# Nanobody substitutions against a CheW-like domain

The target is a CheW-like domain-containing protein from Campylobacterales.

Target sequence: MSIIESNQLLTFKLGNETYGIQISKVREILTYPTVTPIPDASRWVKGVINLRGEVAPVIDLRVRFNINNDPVYTNRTIIIAVKTQDARMIGLVVDEVSDMENAELDRLYPAPDMGTSIAPEYLKGLFKKEDKMIVILDIDRILDKEEMQKLSRQSPETTHVLSASA

Starting nanobody, numbered sequentially along the chain: QVQLVESGGGLVQAGGSLRLSCAASRSISHLFSMGWYRQAPGKQRELVADIQLAGYPYYADSVKGRFTIARDNAKNTAYLQMNSLKPEDTAVYYCNARDISRGSEYLWGQGTQVTVSS

In silico complex, binder last:
Amino acid sequence: MSIIESNQLLTFKLGNETYGIQISKVREILTYPTVTPIPDASRWVKGVINLRGEVAPVIDLRVRFNINNDPVYTNRTIIIAVKTQDARMIGLVVDEVSDMENAELDRLYPAPDMGTSIAPEYLKGLFKKEDKMIVILDIDRILDKEEMQKLSRQSPETTHVLSASA
Amino acid sequence: QVQLVESGGGLVQAGGSLRLSCAASRSISHLFSMGWYRQAPGKQRELVADIQLAGYPYYADSVKGRFTIARDNAKNTAYLQMNSLKPEDTAVYYCNARDISRGSEYLWGQGTQVTVSS
Repeated sequence: MSIIESNQLLTFKLGNETYGIQISKVREILTYPTVTPIPDASRWVKGVINLRGEVAPVIDLRVRFNINNDPVYTNRTIIIAVKTQDARMIGLVVDEVSDMENAELDRLYPAPDMGTSIAPEYLKGLFKKEDKMIVILDIDRILDKEEMQKLSRQSPETTHVLSASA
Repeated sequence: QVQLVESGGGLVQAGGSLRLSCAASRSISHLFSMGWYRQAPGKQRELVADIQLAGYPYYADSVKGRFTIARDNAKNTAYLQMNSLKPEDTAVYYCNARDISRGSEYLWGQGTQVTVSS
């Protein structure tokens, strides 16, 4: 009953490969806004945005995974906003959003030790569709604990006061 | 390609209720979100509420607790229940949707007038 909706993937491109995120984790798809930089952040953390009153770090997956280390940001650049298991909002920059796919269980495979551009520790697995392979990301593992703690160093008392002022 | 048609607007007394509907002309399997914006005379169009395919609603602070959004994917329709209406809710309400198969562009309806008299 609920398996069909819980098995849907939002697919997108990073370079020449197709990736997927469970649709249940996706909150919004938007174009790249003005981003407030974070001092001393990793180069793949572009900064923060205020997303409907919630502060969200913006992560460029192309840079994070060394797929494109010098991407261009335009008003056509896409951010996928996701909510992590611990209820934090993250914006993910991708090359393009493609479509929604139903991930059938008999076409799911474990994340391989090699053969993908992204290390298996960041993957939930693979879904094969005809002649294509969709690499399923584990969005809860994209930020390490140190980056999450940097974003949490702002006061915990309000989300509104924590709107990006840097 | 996909067209959005709003209905359910009208004149209502303050404290009253209205229910807006937005029907999509085709299957909504590619509509990631559906929702409403409103525009009052002399003001900018503003987001009122939307709801994602997975069922997560969002409400502007000005309507939170008074308005409820839902979507019925089998009927390709979204609904906005507007309770405890105030004169400041008077506006043209535009249904919108985000069609991910079209480069994640917004689709817009023609709008429906909601007038709340004091």

None of these binders has been made or tested, and all structures and binding effects are computed predictions.

## 1. p.Asp50Trp

The binder's Asp50, in CDR2, forms a salt bridge with Arg52 in a target loop. Replacing it with tryptophan is predicted to reduce binding.

The candidate has no reliable pose, so its contacts are unknown. The likely cost is the negative charge that paired with the arginine. The starting design stays in place.

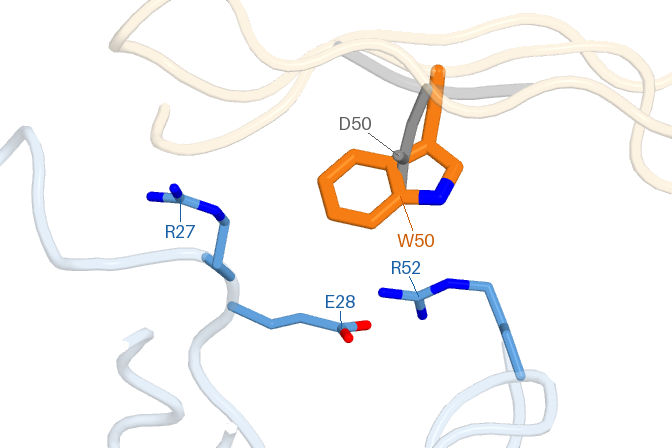
Close-up of p.Asp50Trp near target Arg27, Glu28 and Arg52, with the old side chain gray, the new one orange and target residues blue. These views use one predicted model apiece and draw its polar contacts as dashes; a bond that most other predictions lack is treated as absent in the text.

## 2. p.Tyr58Lys

Tyr58, also in the binder's CDR2, rests against the same target Arg52. Within the binder, the change to lysine decreases predicted affinity for the target.

No dependable complex emerges. An aromatic ring offers arginine a flat face to lie on, and lysine probably fails to replace that surface. Tyr58 stays.

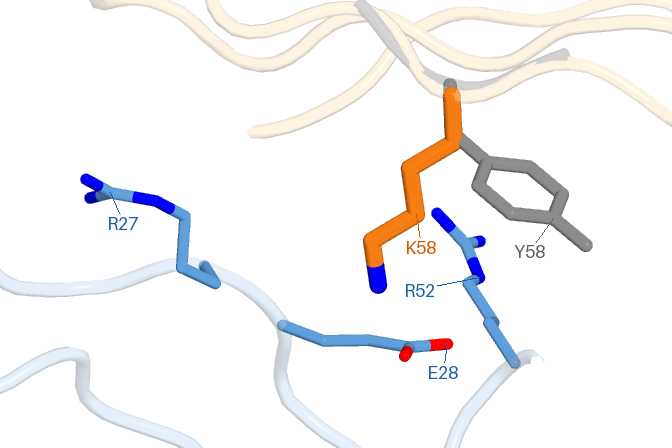
p.Tyr58Lys laid onto the earlier design's pose, with target Arg27, Glu28 and Arg52.

## 3. p.Tyr56Asn

The binder's Tyr56, in CDR2, hydrogen-bonds to the backbone of target Ser24 and packs against Ser24 and Arg27. Relative to the best design so far, asparagine weakens the modelled association.

The binder's placement becomes uncertain. Asparagine can form hydrogen bonds, but it probably lacks the reach and breadth to do tyrosine's job. The substitution is dropped.

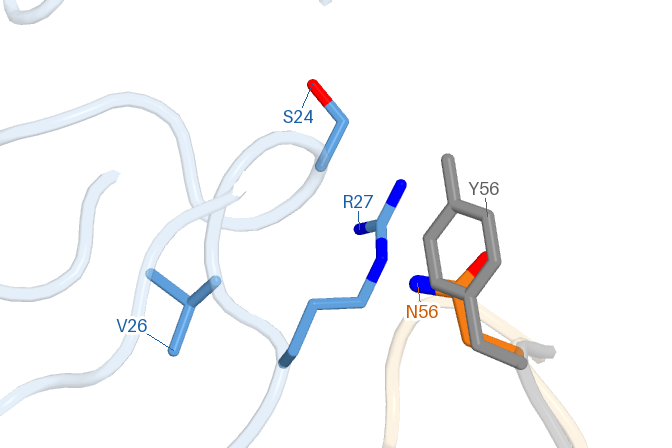
p.Tyr56Asn beside target Ser24, Val26 and Arg27.

## 4. p.Ile100Val

Ile100, in the binder's CDR3, lies against the target's strand residues Val97, Asp99 and Met100. With valine here, the binder is expected to bind more strongly than the best design so far.

Val100 keeps those contacts and adds target Leu10. It is still branched and hydrophobic but is a carbon shorter, which may let it settle more snugly. This candidate becomes the best design so far.

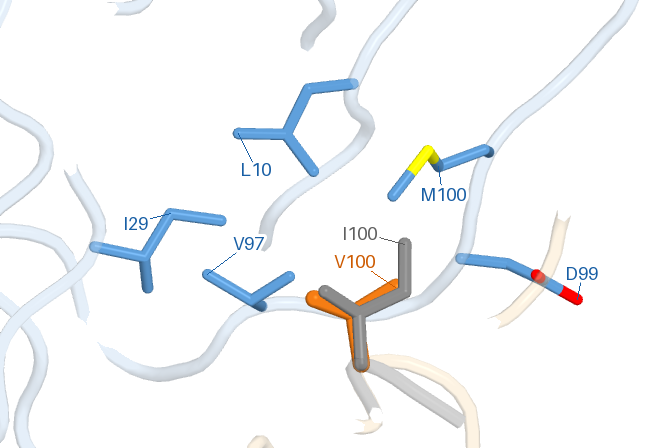
p.Ile100Val among target Leu10, Ile29, Val97, Asp99 and Met100.

## 5. p.Asp50Asn

This substitution turns the binder's Asp50, the salt-bridge partner of target Arg52, into an amide. In terms of predicted binding, it is a large step backward.

No trustworthy pose is found. Asparagine has nearly aspartate's shape without its charge, so this result and the tryptophan one together suggest that the charge is what matters. Asp50 stays.

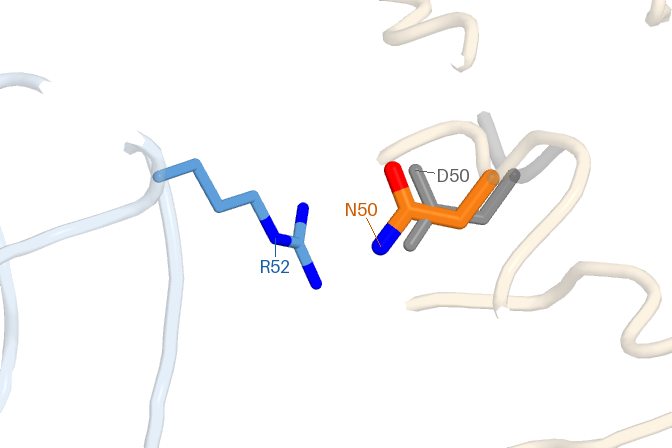
p.Asp50Asn next to target Arg52.

## 6. p.Tyr58Gln

Glutamine replaces the binder's Tyr58 ring, which lies against target Arg52. In silico, this should lower affinity sharply.

The complex cannot be placed with confidence. Glutamine is neutral yet fares worse than lysine, so the missing ring is a better shared explanation than charge repulsion. The candidate is set aside.

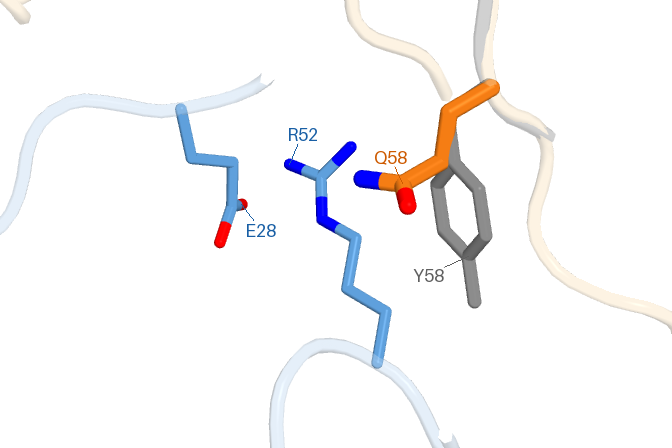
p.Tyr58Gln overlaid on the earlier design's pose, with target Glu28 and Arg52.

## 7. p.Phe32Trp

The binder's Phe32, in CDR1, packs against target Ile23 and the stretch from Val26 to Ile29. The predicted call for tryptophan is greatly reduced binding.

The candidate lacks a convincing pose. Phenylalanine is closely surrounded here, and the larger indole may not fit. Phe32 stays.

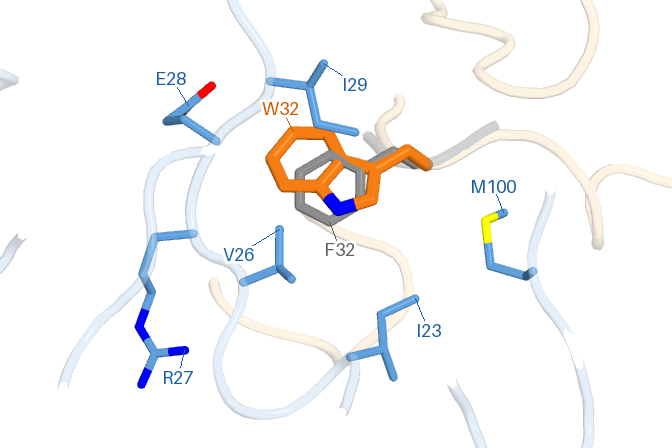
p.Phe32Trp with target Ile23, Val26, Arg27, Glu28, Ile29 and Met100.

## 8. p.Tyr58Trp

Here the binder's Tyr58, which packs against target Arg52, becomes tryptophan. The change leaves predicted affinity about where it was.

Trp58 also lies against Arg52. This supports the idea that the position needs an aromatic face, perhaps for a cation–π interaction, and can do without tyrosine's hydroxyl. With no clear gain, Tyr58 is retained.

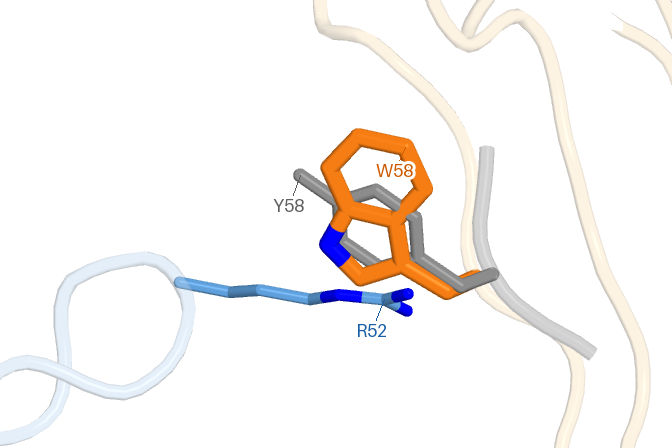
p.Tyr58Trp beside target Arg52.

## 9. p.Tyr58Ala

Alanine trims the binder's Tyr58, the ring against target Arg52, to a methyl group. Relative to the best design so far, this greatly weakens the computed association.

There is no reliable pose to inspect. As with lysine and glutamine, the arginine presumably loses its aromatic partner. The substitution is not kept.

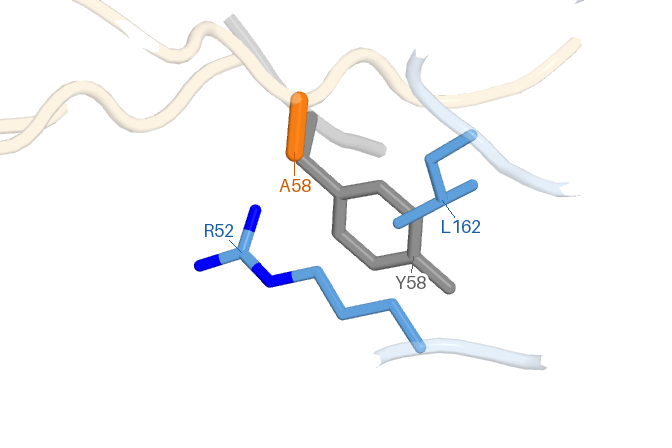
p.Tyr58Ala with target Arg52 and Leu162.

## 10. p.Phe32Val

Valine replaces the binder's Phe32, which contacts target Ile23 and Val26 through Ile29. This binder is predicted to bind far more weakly than the best design so far.

Its position on the target is unresolved. Valine is hydrophobic but probably too small to fill the space. Since tryptophan also does badly, the site appears to select for size and shape, and Phe32 remains.

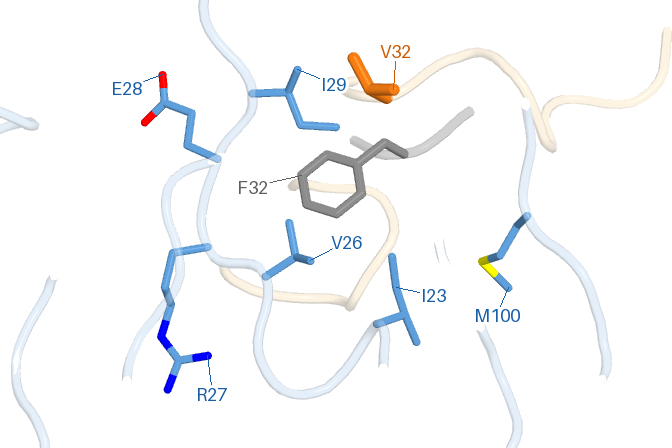
p.Phe32Val with target Ile23, Val26, Arg27, Glu28, Ile29 and Met100.

## 11. p.Glu105Gln

The binder's Glu105, in CDR3, has no persistent contact with the target. In terms of predicted binding, glutamine is neither a clear gain nor a clear loss.

Gln105 makes no lasting contact either. Unlike the charge on Asp50, this one has no steady target partner, which likely explains why removing it matters little. Glu105 stays.

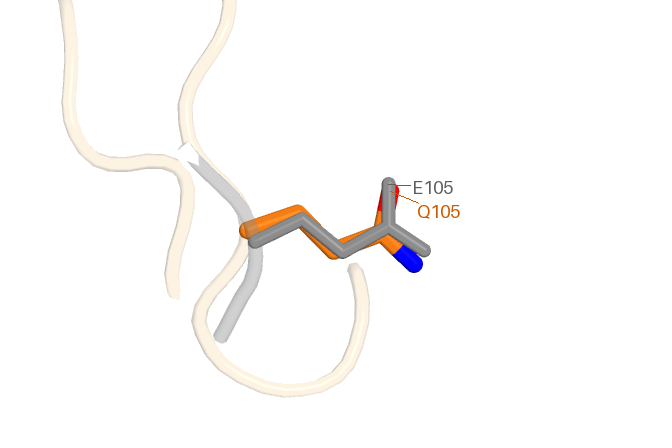
p.Glu105Gln, with no target residue close enough to draw.

## 12. p.Leu53Val

Leu53, in the binder's CDR2, packs against target Met100. In silico, valine here should raise affinity.

Val53 rests instead on Ile23, in a target helix. The neighboring binder residue Gln52 shifts its hydrogen bond from the backbone of target Arg27 to that of Ile23. The shorter side chain may let CDR2 sit more comfortably, though an exchange of contacts does not fully explain the gain. This is the new best design so far.

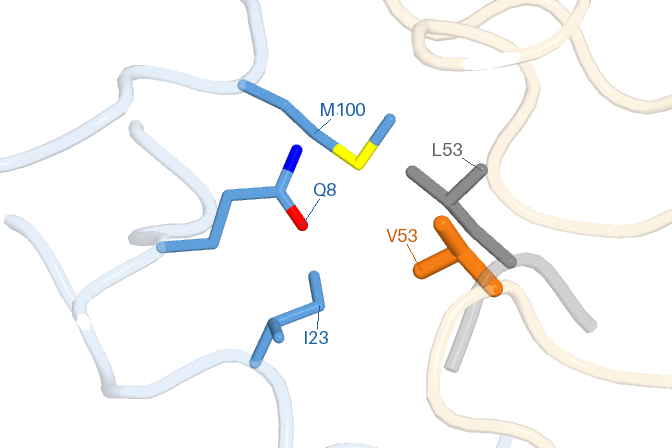
p.Leu53Val near target Gln8, Ile23 and Met100.

## 13. p.Arg98Gln/p.Ser104Leu

Both substitutions are in the binder's CDR3. Arg98 packs against target Ile29 and hydrogen-bonds to its backbone, while Ser104 only grazes target Ile29 and Val97. The predicted call for the pair is greatly enhanced binding.

Gln98 keeps the hydrogen bond without the packing, and Leu104 lies against target Ile29, Leu30 and Ile78. The binder's Gly103 gains a backbone-to-backbone hydrogen bond with target Val97, and its Gln52 returns from the backbone of target Ile23 to that of Arg27.

Leucine plausibly covers a hydrophobic patch that serine left open, and the smaller glutamine may make room for it. Neither is tested alone, so the credit belongs to the pair. Both are carried forward.

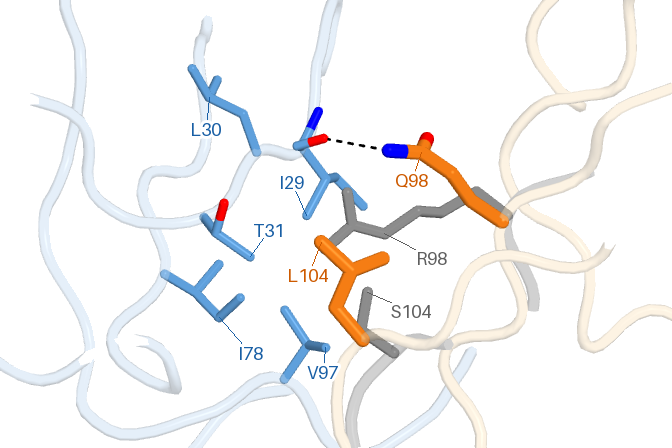
p.Arg98Gln/p.Ser104Leu with target Ile29, Leu30, Thr31, Ile78 and Val97.

## 14. p.His30Gly/p.Ser101Arg

The binder's His30, in CDR1, hydrogen-bonds to target Asp99, and its Ser101, in CDR3, brushes target Ser98 and Asp99. Together, the changes do not appreciably alter predicted affinity.

Gly30 loses the hydrogen bond and only skims target Met100. Arg101 remains as peripheral as serine, forming no salt bridge with Asp99. The binder's Arg102 gains a backbone-to-backbone hydrogen bond with target Ser98, and its Val100 trades target Met100 for Leu10. These changes may cancel, or each may matter little. Neither substitution is kept.

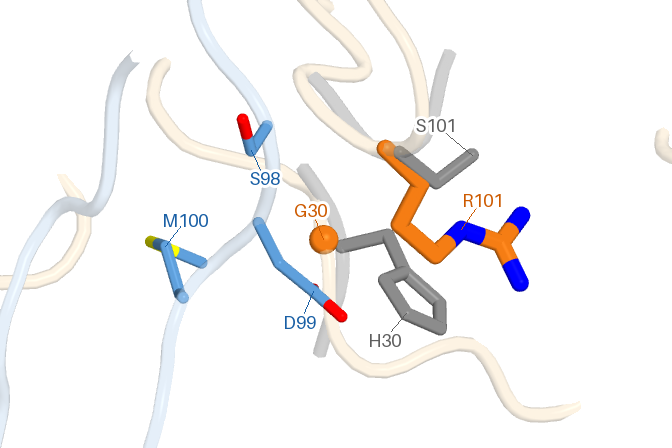
p.His30Gly/p.Ser101Arg beside target Ser98, Asp99 and Met100.

## 15. p.Arg102Val

The binder's Arg102, in CDR3, makes only glancing contact with target Ser98. Relative to the best design so far, valine weakens the modelled association.

Val102 has no steady contact, and the binder changes elsewhere. Gly103 loses its bond to target Val97, Val100 leaves target Met100, and Gln52 switches from the backbone of target Arg27 to that of Ile23. Valine branches close to the backbone and may distort the loop, so even a residue that hardly meets the target can matter. Arg102 stays.

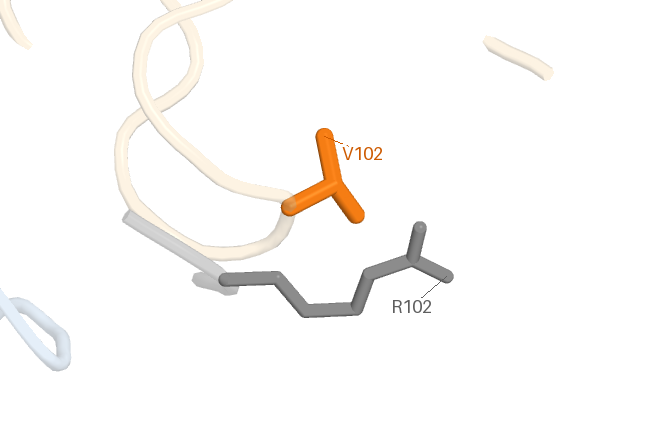
p.Arg102Val, with no target residue near enough to show.

## 16. p.Gln98Asn/p.Gly103Arg

In the binder's CDR3, Gln98 hydrogen-bonds to the backbone of target Ile29, and Gly103 pairs backbone to backbone with target Val97. With both substitutions, the binder is expected to bind far more weakly than the best design so far.

Asn98 keeps its hydrogen bond, while Arg103 forms a salt bridge with target Glu96 and loses the Val97 pairing. The binder's Val100 swaps target Met100 for Leu10, and its Gln52 again moves from target Arg27 to Ile23.

The loop may need glycine's flexibility, or the shorter asparagine may pull it out of position; the two effects cannot be separated. The new salt bridge does not offset the predicted loss, and both substitutions are dropped.

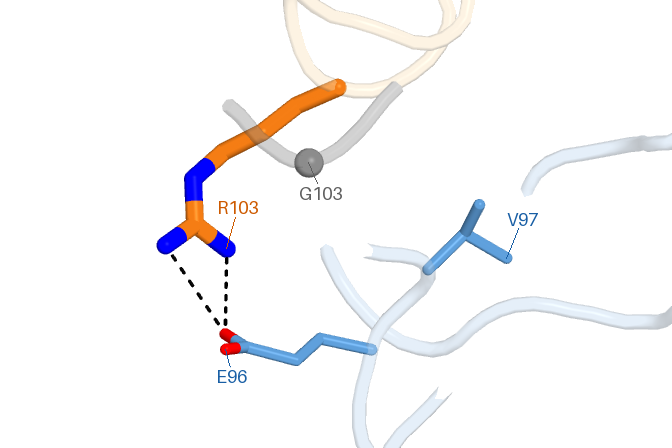
Close-up of p.Gly103Arg with target Glu96 and Val97.

## 17. p.His30Gly

This candidate changes only the binder's His30, which hydrogen-bonds to target Asp99. In terms of predicted binding, glycine is about level with the best design so far.

Gly30 just brushes target Asp99 and Met100, and the binder's Val100 loses its contact with Met100. The histidine's hydrogen bond seems to add little, perhaps because water can replace it. Compared with candidate 14, this also suggests that Arg101 has little effect. His30 stays.

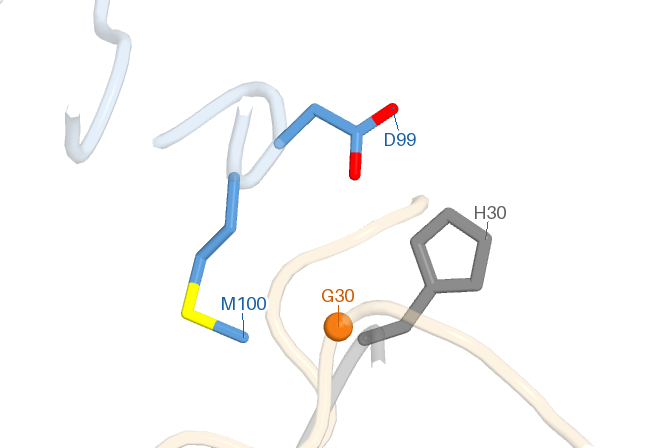
p.His30Gly near target Asp99 and Met100.

## Final design and target preferences

The best design overall is candidate 13, carrying p.Leu53Val/p.Arg98Gln/p.Ile100Val/p.Ser104Leu. Its interface is modelled with confidence, and it is predicted to bind far better than the starting nanobody.

Final sequence: QVQLVESGGGLVQAGGSLRLSCAASRSISHLFSMGWYRQAPGKQRELVADIQVAGYPYYADSVKGRFTIARDNAKNTAYLQMNSLKPEDTAVYYCNAQDVSRGLEYLWGQGTQVTVSS

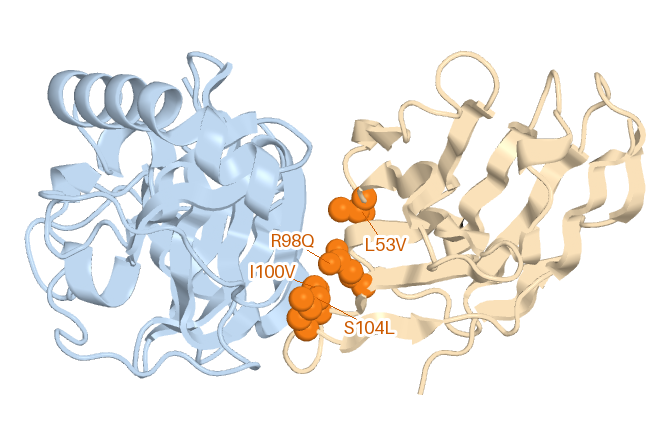
The whole final complex, with the target pale blue, the binder pale orange and side chains that differ from the start as orange spheres.

Around target Arg52, the predictions favor a negative charge at binder position 50 and an aromatic ring at 58, either tyrosine or tryptophan. Along target Ile23 to Ile29, they favor phenylalanine at binder position 32 and tyrosine over asparagine at 56. The binder's Gln52 also bonds to the target backbone there, though it is never varied.

The compact valine is preferred to leucine at binder position 53, against target Ile23, and to isoleucine at 100, against target Val97, Asp99 and Met100. Binder Gln98 and Leu104 are favored as a pair, with glutamine bonding to the backbone of target Ile29 and leucine covering Ile29, Leu30 and Ile78. Binder positions 30, 101 and 105 appear tolerant of the changes tried.

The predictions argue against neutralizing the binder's Asp50, removing the rings at 56 or 58, or resizing Phe32. They also favor keeping its Arg102 and Gly103, since both candidates that break the backbone pairing with target Val97 lose predicted affinity.